Side-chain swaps in a minibinder against a Bradyrhizobium N-acetyltransferase domain

We began with a 69-residue minibinder that sat with a long loop and two helices against its target, an N-acetyltransferase domain-containing protein from Bradyrhizobium. Nothing was measured in a lab: every structure and every outcome was a computed prediction.

Starting binder: SNKSYLNGEGRKPPEDMTPDQNQEKLTDLQEALEAMRAAGSDPEDIEAQEAVVAHSRGDLRAAEERAAQ

Target: MKIEIASSSDIPAMMRVERGEGYARLVGRWDAEQHASAIENTSCRYYLARDGADIAGFAILQNVGSENQCVRLRRIAVQDAGRGIGSRLLQSVLKVCFDELGAHRVELFVFEDNERAYRAYLKNGFVEEGIVRDIHRDADGTFRSMRLMSLLRTEWKRPA

In the binder's loop, Y5, L6 and N7 lay along the target around I5, R45 and Y47, while the binder's R11 hydrogen-bonded to target backbone. The binder's helices covered the target's stretch from S8 to R16 and reached an acidic helix carrying E33 and E40. Each trial made swaps in the best binder so far, which we will call the incumbent.

Trial 1. With L6→R and A48→S, predicted engagement of the target waned. The leucine had nestled among the target's I3, E4, Y47 and V96, whereas arginine found no lasting partner, probably because a charge suited that largely greasy patch poorly. Serine kept alanine's contacts with the target's P12 and M15, though it may have shared the blame. Neither swap was kept.

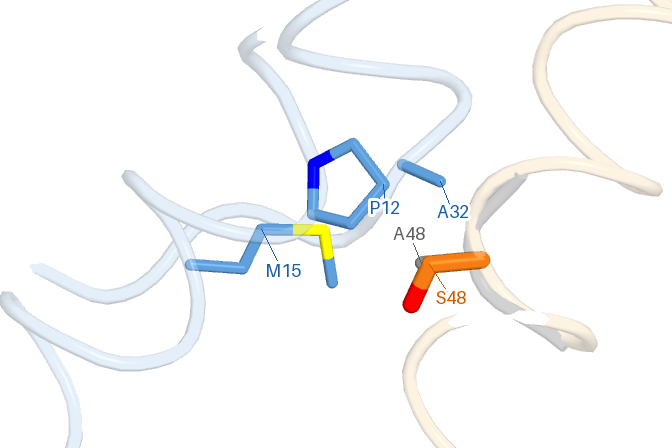
A48→S is shown near target P12, M15 and A32, with the old side chain gray, the new one orange and target residues blue. In every panel, a dashed line is a polar contact in that particular model; the description keeps to bonds found in a majority of the models.

Trial 2. The binder bearing N7→E and L29→S fell far short of the incumbent in prediction, and could not be placed reliably. Asparagine had made a backbone hydrogen bond to the target's R45 and rested against its E100, which a glutamate might repel. Serine offered less surface than leucine to cover the target's S8 and S9. We stayed with the starting design.

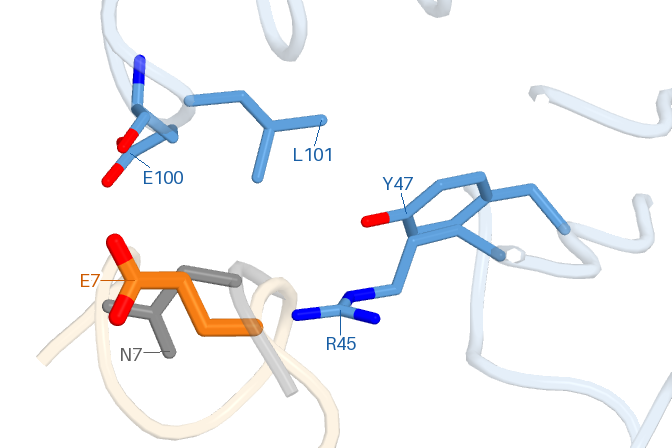
N7→E is shown beside target R45, Y47, E100 and L101.

Trial 3. For L6→F with H55→K, predicted affinity was far lower, and the pair was dropped. Histidine, on the second helix, had hydrogen-bonded to the target's E33 and E40 while lying against A36 and S37. Lysine suited those acids in charge, but perhaps could not bridge them as the ring had. The variant's position was uncertain, and the larger loop residue may also have mattered.

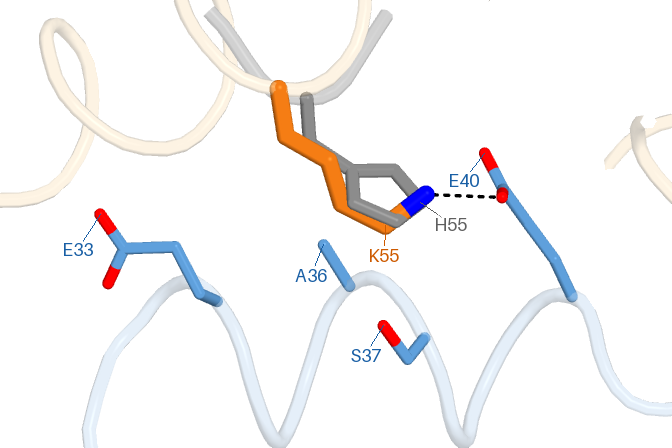
H55→K is shown with target E33, A36, S37 and E40.

Trial 4. After R11→I and K25→R, the binder was expected to hold on far more loosely, and no dependable arrangement emerged. Isoleucine's side chain could not replace arginine's hydrogen bonds to the target backbone at I39, N41 and C44. On the first helix, lysine had formed a salt bridge with the target's E40, and arginine preserved the charge but changed the shape. The incumbent stood.

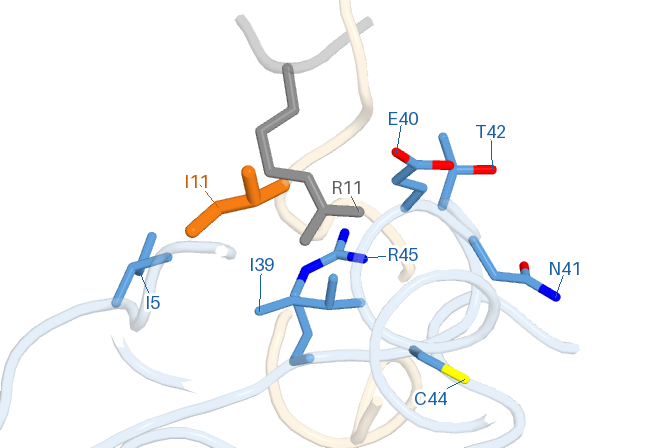
R11→I is overlaid on the earlier pose, near target I39, N41, C44 and R45.

Trial 5. With L6→F and K25→L, modelled engagement dropped sharply, leaving the binder's placement in doubt. Leucine at position 25 had no charge to offer the target's E40, and phenylalanine demanded different room beside the target's Y47 and V96. The missing salt bridge was a plausible cause, though it was not tested alone. Both swaps were discarded.

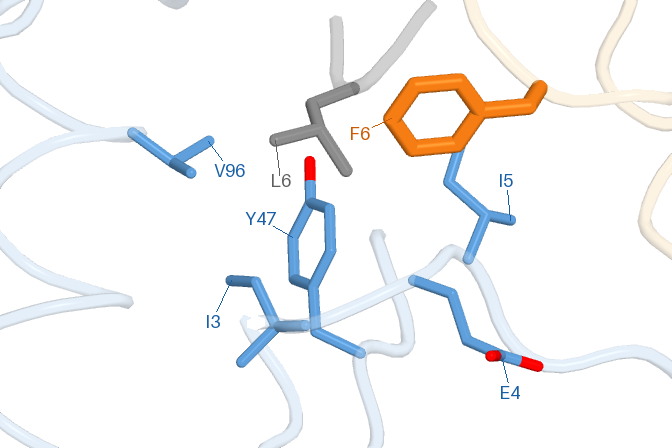
L6→F is overlaid on the earlier pose, among target I3, I5, Y47 and V96.

Trial 6. The binder carrying P14→H and V52→Y was predicted to do much worse than the incumbent, which stayed. The loop's proline had leaned on the target's E40, and the second helix's valine had fitted against the target's S8 and I11. Tyrosine may have been too large there, or histidine may have loosened the loop; without a trustworthy complex, we could not tell.

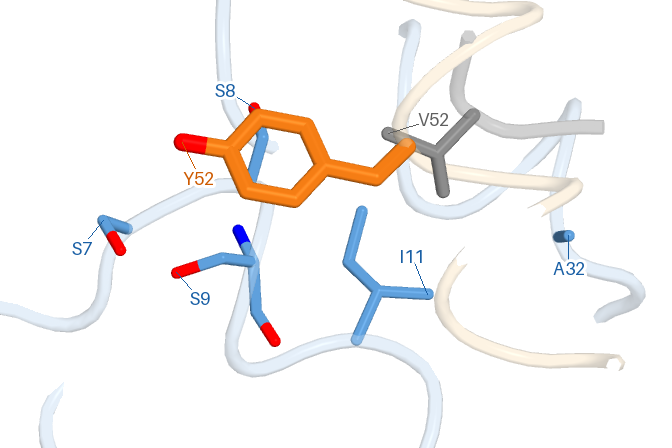
V52→Y is superimposed on the earlier pose, near target S8, I11 and A32.

Trial 7. For S4→K with L6→F, computed affinity was lower. Serine had only grazed the target's E100, and lysine made no stable contact despite its complementary charge. Phenylalanine still met the target's Y47 and V96, but lost I3, E4 and the backbone hydrogen bond to Y47. This suggested that shape mattered here as well as greasiness. Neither swap went forward.

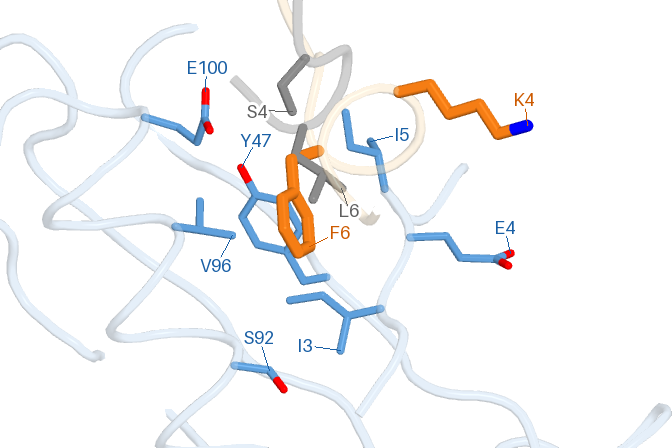
L6→F and S4→K are shown with target I3, E4, Y47, V96 and E100.

Trial 8. After S4→R and P14→N, the predicted hold was much looser, and the incumbent remained. Serine had offered little contact to lose, while proline had both touched the target's E40 and restrained the loop backbone. A floppier loop was one possible explanation, but the binding geometry was unresolved and arginine could not be cleared.

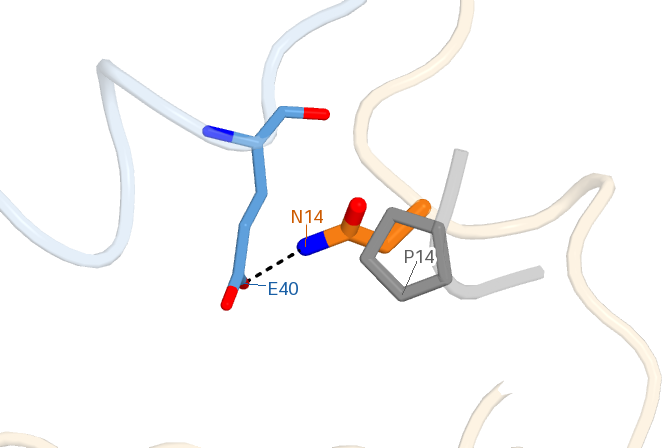
P14→N is shown next to target E40.

Trial 9. With D45→E and Q49→M, predicted engagement intensified greatly. Both lay on the second helix. Glutamate kept aspartate's salt bridge to the target's R16, and its longer chain also settled against P12 and R16. Methionine lay against the target's S9 and P12, which glutamine had only brushed, and the binder's M36 now reached that proline too. Better burial of this nonpolar ring probably helped, though neither swap earned the credit alone. This variant became the incumbent.

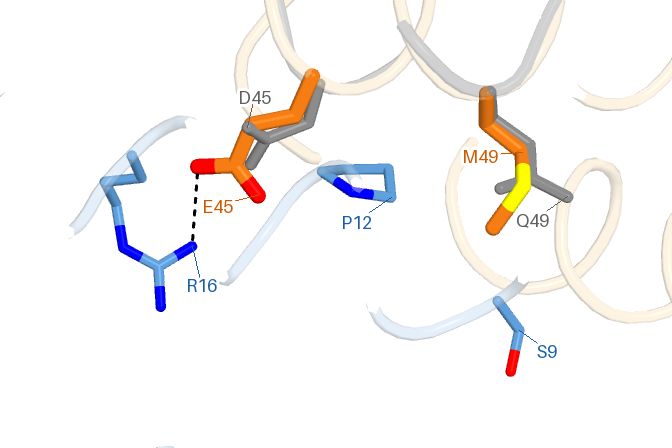
D45→E and Q49→M are shown with target S9, P12 and R16.

Trial 10. The binder bearing K12→N and K25→S badly underperformed the new incumbent in prediction and was set aside. The loop lysine had had no regular partner, but the lysine at 25 had paired with the target's E40, which a short, neutral serine could hardly imitate. That made position 25 the likelier culprit, although no reliable structure confirmed it.

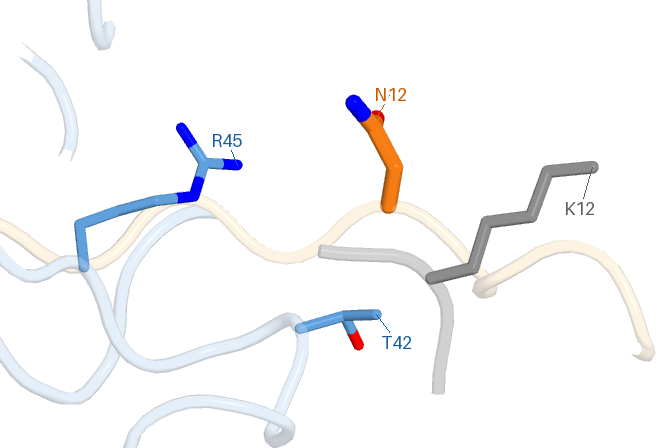
K12→N is overlaid on the earlier pose, near target T42 and R45.

Trial 11. For E9→V with K25→R, expected affinity was far lower, and the binder found no convincing seat. In the incumbent, the loop's E9 formed a salt bridge with the target's R45, something valine could not do. Arginine may also have fitted the target's E40 less well than lysine had. We kept neither.

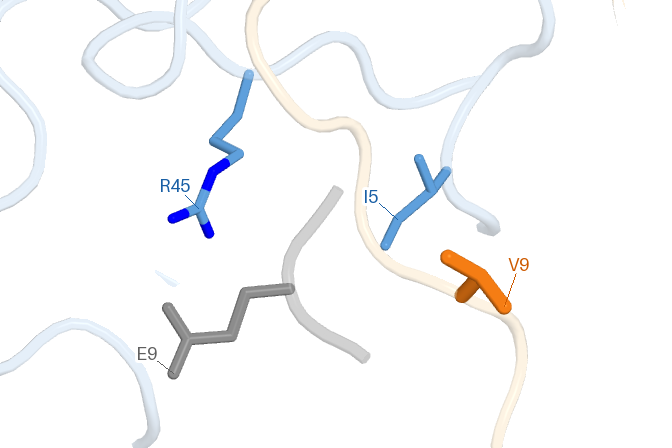
E9→V is superimposed on the earlier pose, beside target I5 and R45.

Trial 12. After R11→Y and A48→V, the modelled grip was far weaker. The binder adopted a different pose: position 11 left the target's E40 for Q34 and S37, and position 48 left the target's P12 and M15 to skim A32. Branched valine may have been too bulky for alanine's place, though tyrosine could also have driven the move. The incumbent was retained.

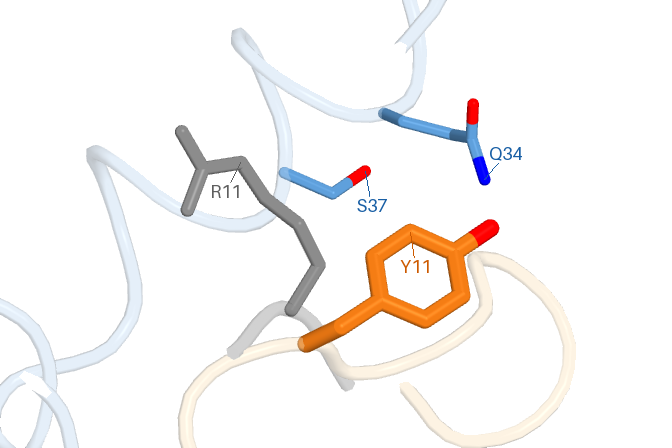
R11→Y is shown near target Q34 and S37, with the old binder laid onto the new pose.

Trial 13. With A32→V and D59→N, computed engagement strengthened. On the first helix, valine made fuller contact with the target's S9 than alanine had. On the second, aspartate had held a negative charge near the target's E40, and neutral asparagine hydrogen-bonded to it instead. Either closer packing or relief of repulsion could explain the gain, and both swaps joined the incumbent.

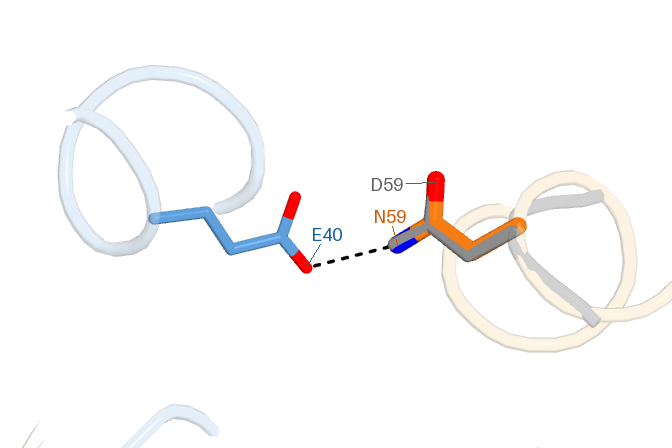
D59→N is shown beside target E40.

Trial 14. The binder bearing E9→D and P13→A was predicted to perform about like the incumbent. Aspartate preserved the salt bridge to the target's R45. Proline had rested on the target's T42, whereas alanine only brushed T42 and E40. The loop apparently tolerated this pair of smaller residues, but without a clear gain they were not adopted.

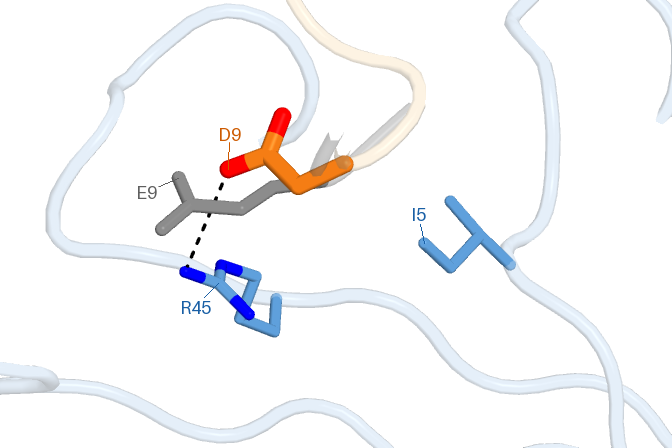
E9→D is shown with target I5 and R45.

Trial 15. For E9→D with K25→R, predicted affinity was lower, so the incumbent stood. Lysine had hydrogen-bonded to the target's S8 and paired with E40; arginine did neither, merely grazing S7 and S8. This time aspartate lost the target's R45 and just skimmed S8. Since E9→D had been tolerated in the previous trial, suspicion fell mainly on arginine.

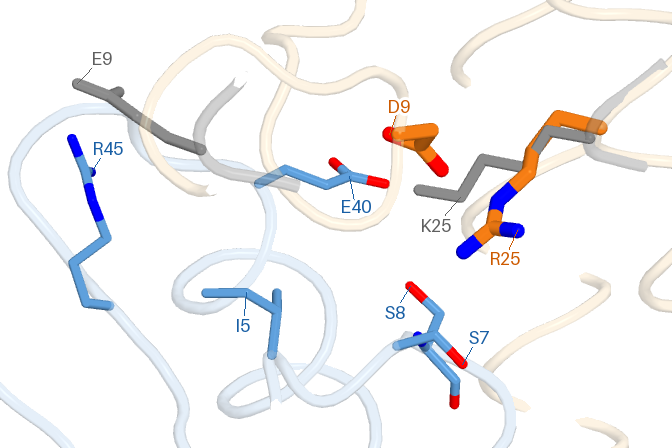
K25→R and E9→D are shown with target S7, S8, E40 and R45.

Trial 16. After P14→T and V52→T, the binder was expected to cling far less tightly, and its position was indeterminate. Threonine resembled valine in size but would bring a hydroxyl toward the target's nonpolar I11. The other threonine removed the rigid proline beside the target's E40. Either might have been costly, and both were left behind.

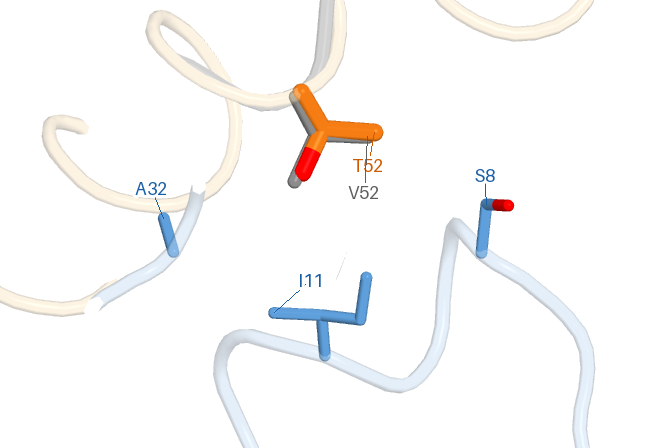
V52→T is overlaid on the earlier pose, near target S8, I11 and A32.

Trial 17. With R11→I and E45→R, predicted engagement fell steeply, and no credible complex formed. By now the binder's R11 only brushed the target's I5 and I39, whereas the binder's E45 touched the target's P12 and paired with R16. Reversing that charge would set two arginines face to face, the more plausible source of the loss. The swaps were rejected.

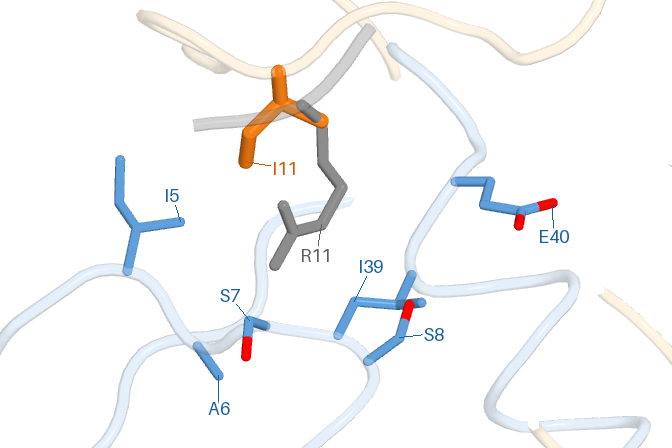
R11→I is superimposed on the earlier pose, near target I5, S8, I39 and E40.

The best design overall came from trial 13. It carried A32→V, D45→E, Q49→M and D59→N, had a confidently modelled interface, and was predicted to bind far better than the start.

Final binder: SNKSYLNGEGRKPPEDMTPDQNQEKLTDLQEVLEAMRAAGSDPEEIEAMEAVVAHSRGNLRAAEERAAQ

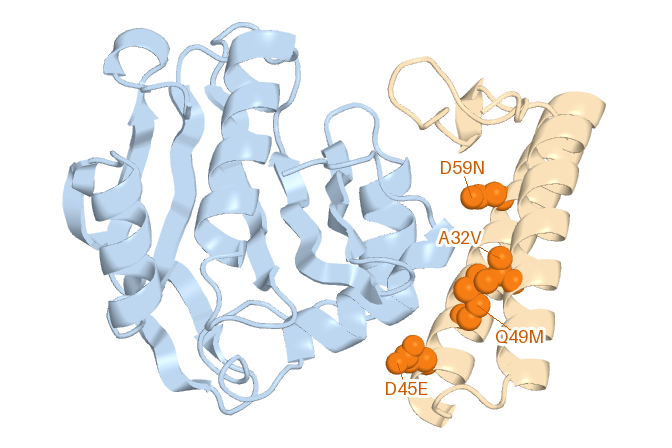
The whole final complex is shown with the target pale blue, the binder pale orange and side chains that differ from the start as orange spheres.

So what did this target want? The predictions favored nonpolar cover over its helix from S8 to M15, supplied by the binder's L29, V32, M36 and M49, with compact A48 and V52. Around the target's E40 they favored hydrogen-bond donors: the binder's K25, N59 and H55, the last also reaching the target's E33. Acids suited the target's arginines, with binder E45 facing R16 and an acid at binder position 9 facing R45. In the binder's loop, P14 appeared less dispensable than P13, while the early contacts of L6 no longer figured in the final interface.

Because swaps came in pairs, the cautions remained inferences. The predictions favored leaving the binder's K25, P14 and H55 alone, even when the substitute for lysine was arginine. They also argued against added bulk or polarity at binder positions 48 and 52, a positive charge facing the target's R16, and a negative one beside its E40.